The target was an HTH cro/C1-type domain-containing protein from bacteria.

Target sequence: MNMCNPPHPGEFITEIYLEPNGISGRHLAEKLGVAPSTLSRVLRSTYRVSPEMALRLSVAAGRSPESWLAMQGVYDLQVARRHVDLGQVGKLVFS

Starting nanobody, numbered sequentially along the chain: QVQLQESGGGLVQAGGSLRLSCTTSGFTSRWSTNSWFRQAPGEEREFVGAISYSDGSTDYADSVKGRFTISRDNAKNTFYLQMNSLKTEDTAVYYCAKARYVPDPSRPLFYDYWGQGTQVTVSS

Folding the sequences together gives this model.
């Protein structure tokens, strides 16, 4: 099963952790130990979750770092599927 | 704060049917996935199937396709596993699981919450 609209990690953070708990982005940046501008880029979906950010998120908000990175990867793959033409891609033949 | 409770397990003869329920509590996101896993003694936990909260799409392990169906009742915070044409190989403890987001529904690693399990025994 593949989700039709997987979340960008920033959207997920906003809807799951910030909005339901009344937590500001500034407060989360403080807990993460990063500049508010760094977190703002992730929340607005203009910046990918790096391995370092995934580790920080896992401590501050939960989930494994692997889960955070996988969320980013699934989102990126769905975006790529909308734009990449695979019709000219051939399979290698192994003998 | 998030709790899952399975019910409906028991003893059933091969070829029979059984319906499991999992009642959930706590926060659910529009990306949430609910799933069933099972574990026979001495074996690793095996994926059975999953259902997406948002659109009800489902996915099943090959070993149960065509025999098992997952459905949900969001008003009751409950999802179900309908098991038909049961085989002795289906004997296991069945667990429900929930994640607010799961990139691969078949991987136990990605689930945040698990029920206690309910025993299903299929006799020949």
């Amino acid at each position: 099963m593949n989700m039709c609209n997987p979340p960008h990690p920033g959207e997920f953070i906003t809807e799951i952790y910030l909005e339901p708990n009344g937590i500001s982005g500034r407060h989360l940046a403080e807990k993460l130990g990063v500049a508010p501008s760094t977190l703002s880029r992730v929340l607005r979906s203009t910046y990918r979750v790096s391995p370092e950010m995934a580790l920080r998120l896992s401590v501050a908000a939960g989930r494994s770092p692997e889960s955070w990175l996988a969320m980013q990867g699934v989102y990126d793959l769905q975006v790529a599927r909308r734009h990449v033409d695979l019709g000219q891609v051939g399979k290698l033949v192994f003998s | 704060q998030v709790q899952l409770q399975e019910s409906g397990g028991g003893l059933v003869q091969a070829g029979g049917s059984l319906r499991l329920s999992c009642t959930t509590s706590g926060f659910t996101s529009r990306w949430s996935t609910n799933s069933w896993f099972r574990q026979a003694p001495g074996e690793e936990r095996e994926f059975v199937g999953a259902i997406s909260y948002s659109d009800g799409s489902t996915d099943y392990a090959d070993s149960v396709k065509g025999r098992f169906t997952i459905s949900r009742d969001n008003a009751k915070n409950t999802f179900y596993l309908q098991m038909n044409s049961l085989k002795t190989e289906d004997t296991a403890v069945y667990y429900c699981a929930k994640a607010r987001y799961v990139p691969d529904p078949s991987r136990p690693l990605f689930y945040d919450y698990w029920g206690q399990g309910t025993q299903v025994t299929v006799s020949s």

All structures and outcomes here were predicted by a model, and none was measured in a lab.

The first variant, W31Y in CDR1, was predicted to bind more weakly than the starting design. The binder's Trp31 had rested against the target's Met3, Pro7, Glu11, Phe12, Glu15 and Ile16 and hydrogen-bonded to the backbone of Asn5. The tyrosine variant could not be placed reliably, suggesting that the broad indole helped anchor the complex. Trp31 stayed.

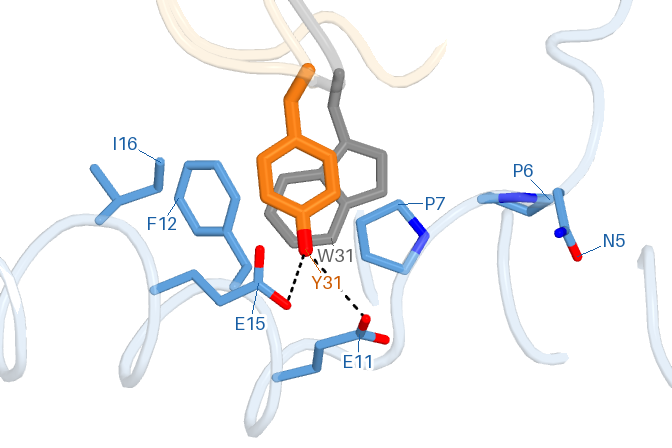
W31Y, with the old side chain in gray, the new one in orange, and target residues including Pro7, Phe12 and Ile16 in blue. Only one of the repeated predictions is pictured each time, with dashes for its possible hydrogen bonds; a bond that most other predictions lack is treated as absent in the text.

D59L in CDR2 left computed binding about level and was not kept. Leucine gave up aspartate's hydrogen bond to the backbone of target Met1 but touched both Met1 and Met3. Nearby, binder Ser57 gained a hydrogen bond to the Met3 backbone and binder Pro105 left Met1, so gains and losses may have cancelled.

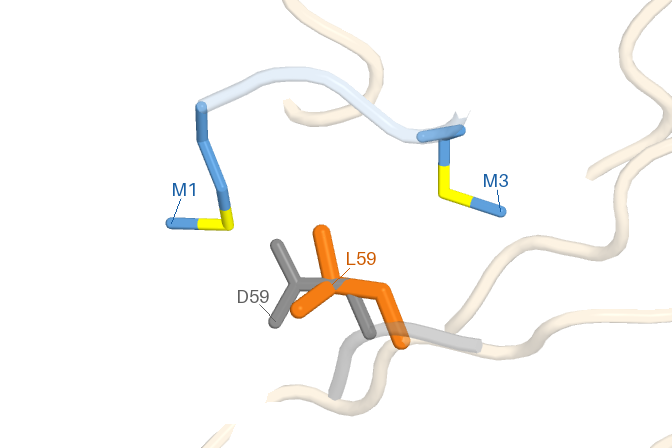
D59L beside target Met1 and Met3.

With R100L in CDR3, computed binding went up, making this the best design so far. Arginine had lain against target Phe12 and Ile16. Leucine kept only Phe12, and binder Asp59 lost its hydrogen bond to target Met1, so the contacts alone did not explain the gain. An uncharged side chain may simply have suited this greasy patch better.

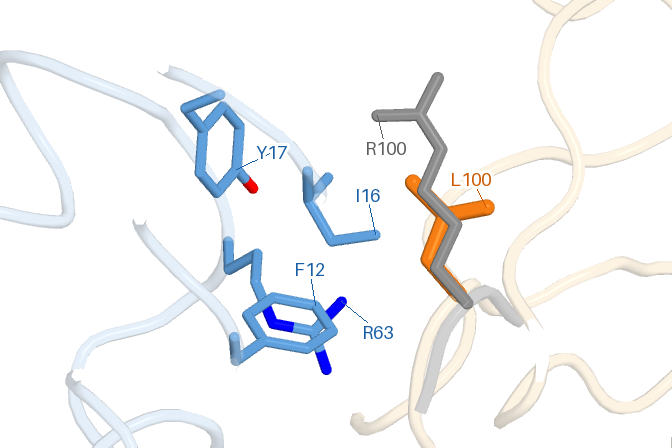
R100L with target Phe12, Ile16, Tyr17 and Arg63.

The calculation favored V102A in CDR3, and it was carried forward. Valine and alanine both only grazed target Met3. Elsewhere, binder Thr33 reached target Met1 and binder Ser57 hydrogen-bonded to the backbone of target Asn2, while binder Pro103 and Leu109 left target Ala70 and Glu66, respectively. The smaller side chain perhaps let the loops settle differently.

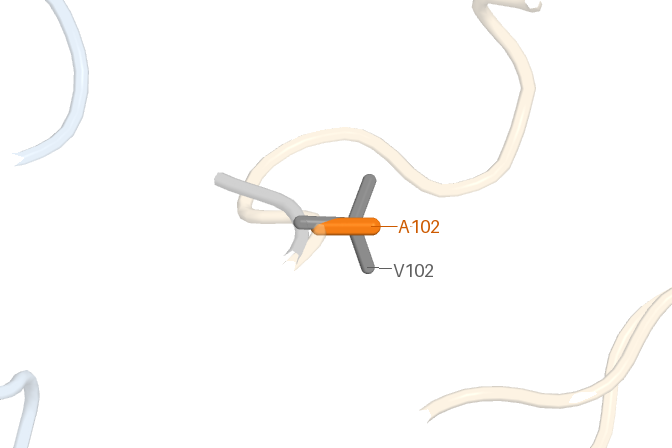
V102A, with no target residue near enough to be drawn.

D59R made no appreciable difference to predicted binding, so aspartate remained. Either residue leaned on target Met1, although binder Trp31 lost touch with target Cys4 in the variant. Tolerance of a reversed charge suggested that electrostatics mattered little at this CDR2 position.

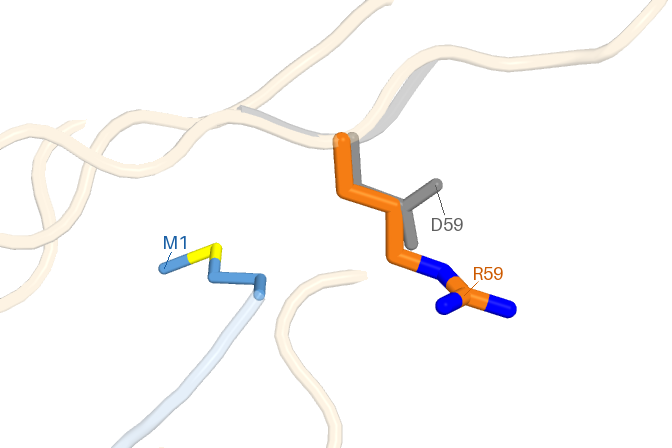
D59R next to target Met1.

W31Y, now made on the design carrying R100L+V102A, gave a predicted loss and was dropped. Tyrosine held on to target Pro7 and Phe12 but lacked tryptophan's contacts with Cys4, Glu11 and Glu15 and its hydrogen bond to the Asn5 backbone. Binder Leu100 also came away from Phe12. A single ring apparently could not span this surface.

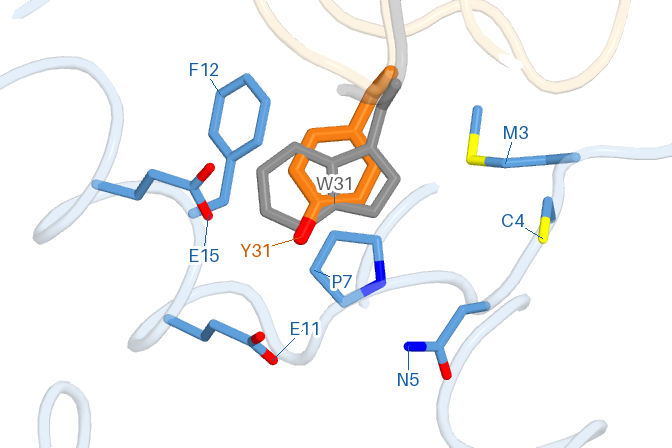
W31Y among target Cys4, Asn5, Pro7, Glu11, Phe12 and Glu15.

Y101F in CDR3 was disfavored by the calculation, and Tyr101 was retained. Phenylalanine preserved the contacts with target Pro7, Phe12 and Met71 and the backbone hydrogen bond to Arg63, and it added Met3. Binder Trp31 did lose target Glu15, but the contacts offered no clear reason why removing the hydroxyl should hurt.

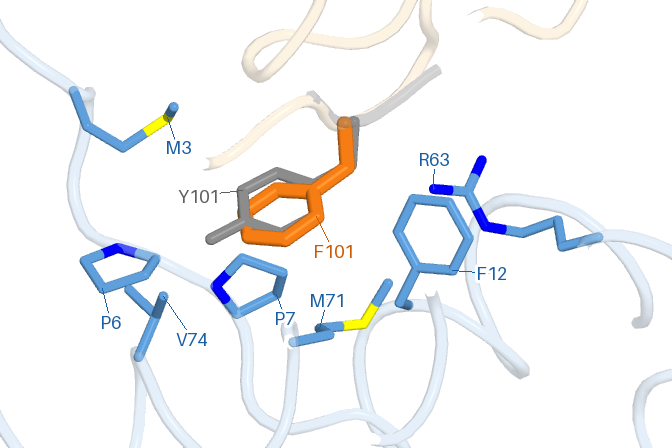
Y101F with target Met3, Pro7, Phe12, Arg63 and Met71.

D55Q+S57T+P105I, spanning CDR2 and CDR3, was predicted to bind more tightly and became the best design so far. Asp55 had brushed target Asn2, whereas Gln55 made no lasting contact. Positions 57 and 105 both switched from target Met1 to Met3, with 57 giving up its hydrogen bond to Asn2. Binder Ser52 made the same switch, and binder Thr33 left Met1.

Further off, binder Tyr101 gained target Cys4 and binder Pro103 regained target Ala70, while binder Trp31 lost its hydrogen bond to target Asn5. Gathering nonpolar groups around Met3 was a plausible source of the gain, but no single replacement could be credited.

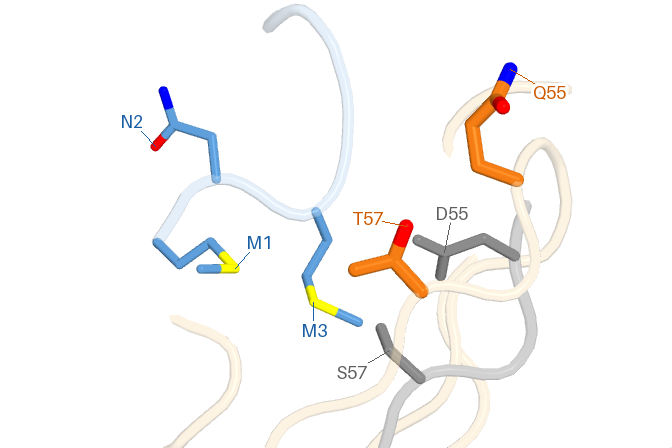
S57T+D55Q near target Met1, Asn2 and Met3.

Computed binding went down with Y101W, which was set aside. Tryptophan reached target Ala70 and Val74 but surrendered tyrosine's contacts with Cys4 and Pro6, and binder Phe110 lost target Ser67 and Ala70. The larger ring seemed to gain its place on the helix at the expense of another CDR3 residue.

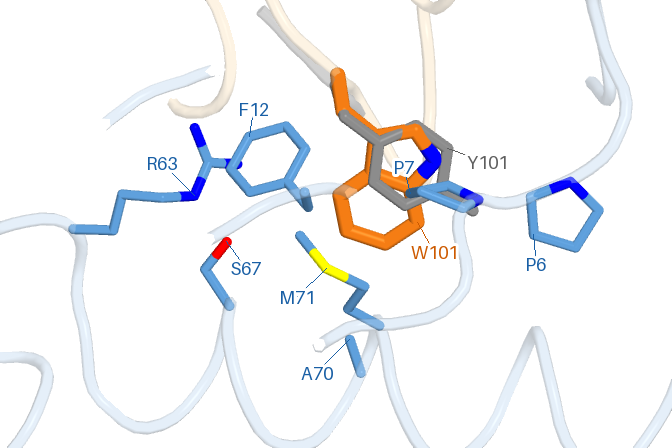
Y101W with target Pro6, Pro7, Phe12, Ser67, Ala70 and Met71.

T33V in CDR1 was essentially neutral in the calculation, so threonine stayed. Swapping its hydroxyl for a methyl turned a glancing touch on target Met3 into a firmer contact, apparently too small a change to matter.

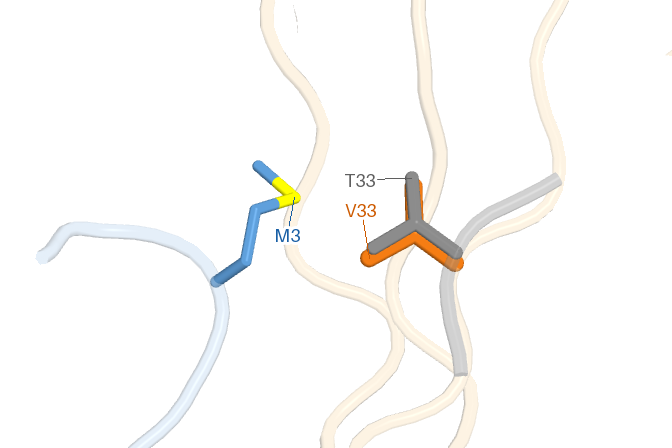
T33V beside target Met3.

Y101G produced a large predicted loss and was rejected. The backbone hydrogen bond to target Arg63 survived, but the ring's contacts with Cys4, Pro6, Pro7, Phe12 and Met71 vanished, and binder Ser52 and Ile105 let go of target Met3. New contacts from neighboring binder residues did not compensate. The tyrosine probably served as a bridge between the target's N-terminal loop and its helices.

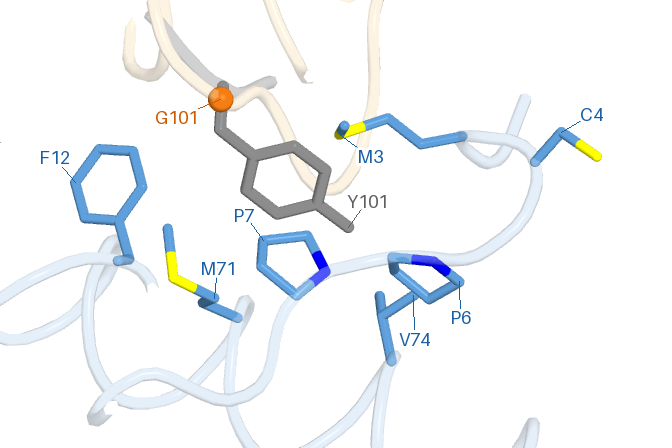
Y101G among target Cys4, Pro6, Pro7, Phe12 and Met71.

D112F in CDR3 raised computed binding and joined the best design so far. Aspartate had formed a salt bridge with target Arg63, while phenylalanine lay along Arg63, Ser64 and Ser67. Binder Ile105 also picked up target Met1. Surface salt bridges often contribute little because water competes for both charges, so a ring covering more of this patch may have been worth more.

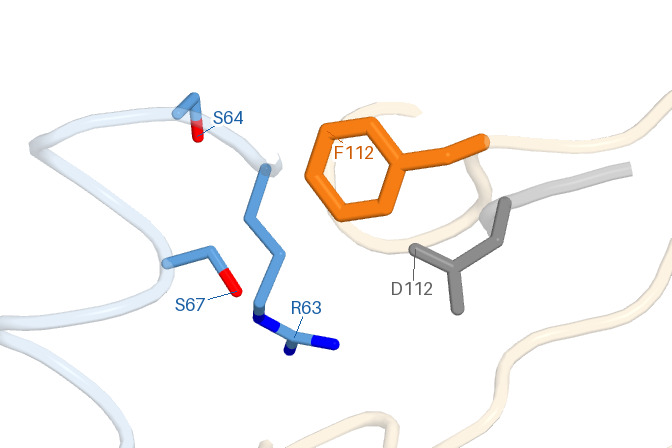
D112F with target Arg63, Ser64 and Ser67.

W31H+D59W+L100D, a replacement in each CDR, was predicted to bind far more weakly and was discarded. The model found no dependable arrangement, so new contacts could not be read. Shrinking binder Trp31 and putting a charge where Leu100 had met target Phe12 were both plausible causes, but their effects could not be separated from that of D59W.

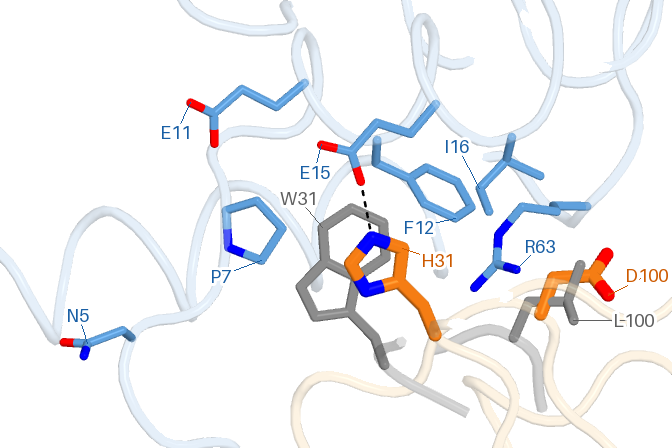
W31H+L100D with target Pro7, Glu11, Phe12, Glu15, Ile16 and Arg63.

Computed binding fell steeply with P103V in CDR3, and proline was kept. Valine maintained the contact with target Ala70 and added Val74, so the contacts did not account for the drop. Proline restricts the backbone and may have held the loop in a shape that suited the target.

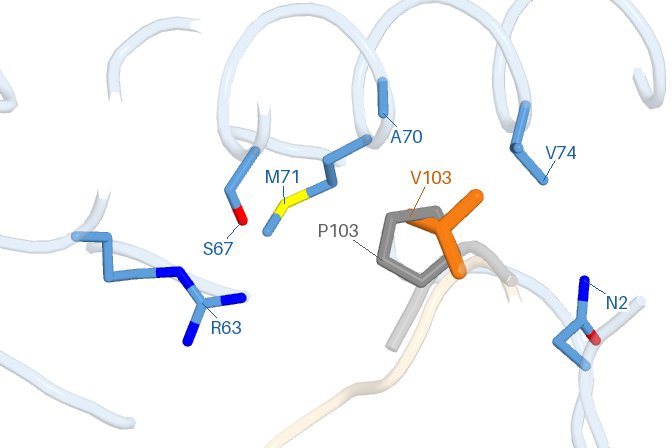
P103V near target Ser67, Ala70, Met71 and Val74.

W31K+D59F+I105F was strongly disfavored by the calculation and went no further. Binder Trp31 had covered the patch around target Phe12, while binder Asp59 and Ile105 had met the target's N-terminus. The variant had no trustworthy placement. A flexible, charged lysine was likely a poor substitute for the indole, though either phenylalanine could have contributed.

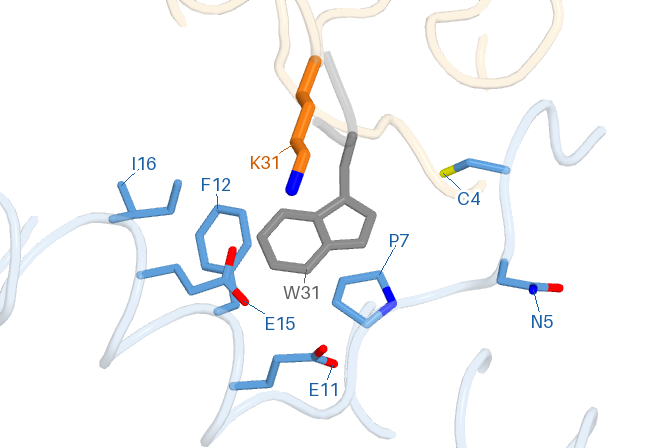
W31K laid onto the earlier design's pose, with target Cys4, Pro7, Glu11, Phe12, Glu15 and Ile16.

I105W in CDR3 lowered computed binding and was not adopted. Isoleucine had touched target Met1 and Met3, but tryptophan reached only Met1. Binder Ser52 also lost Met3, and binder Trp31 and Tyr101 both lost target Cys4, as though the bulky ring had nudged the target's N-terminal loop away.

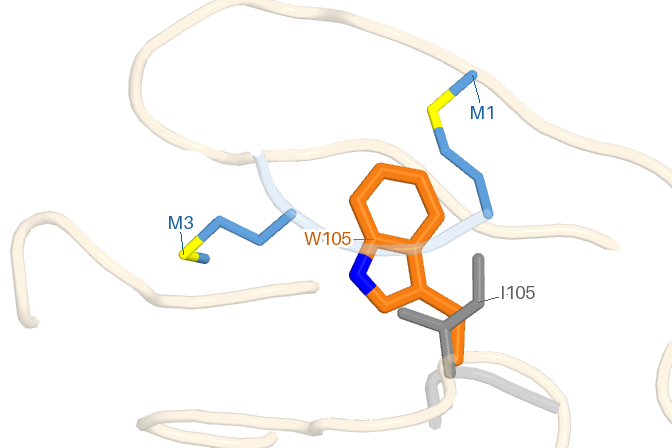
I105W beside target Met1 and Met3.

The best design overall carried D55Q+S57T+R100L+V102A+P105I+D112F. It was predicted to bind far more tightly than the starting nanobody, with a confidently modelled interface.

Final sequence: QVQLQESGGGLVQAGGSLRLSCTTSGFTSRWSTNSWFRQAPGEEREFVGAISYSQGTTDYADSVKGRFTISRDNAKNTFYLQMNSLKTEDTAVYYCAKALYAPDISRPLFYFYWGQGTQVTVSS

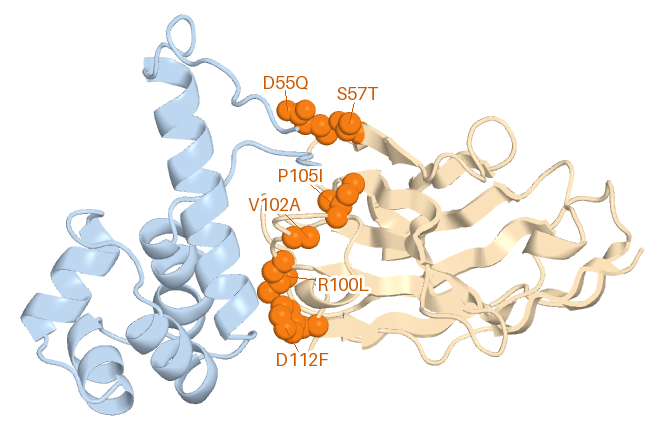
The final complex, with the target in pale blue, the binder in pale orange and side chains that differ from the start as orange spheres.

Against this target, the predictions favored an aromatic core of binder Trp31 and Tyr101 over target Cys4, Pro7 and Phe12. Around it they preferred leucine to arginine at binder position 100, a small alanine at 102, proline at 103, and phenylalanine at 112 along target Arg63, Ser64 and Ser67. Binder Thr57 and Ile105, favored as a set with Gln55, supplied modestly sized branched side chains against target Met3. Binder Phe27 on target Ile16 and Pro20, binder Arg30 paired with target Glu11 and Glu15, and binder Phe110 on target Ser67 and Ala70 also lined the interface, though none was varied.

Binder positions 33 and 59 tolerated the single replacements tried without any predicted benefit. The calculations argued against replacing Trp31 or Tyr101, even with other aromatics, against trading Pro103 for valine, and against a bulky ring at 105.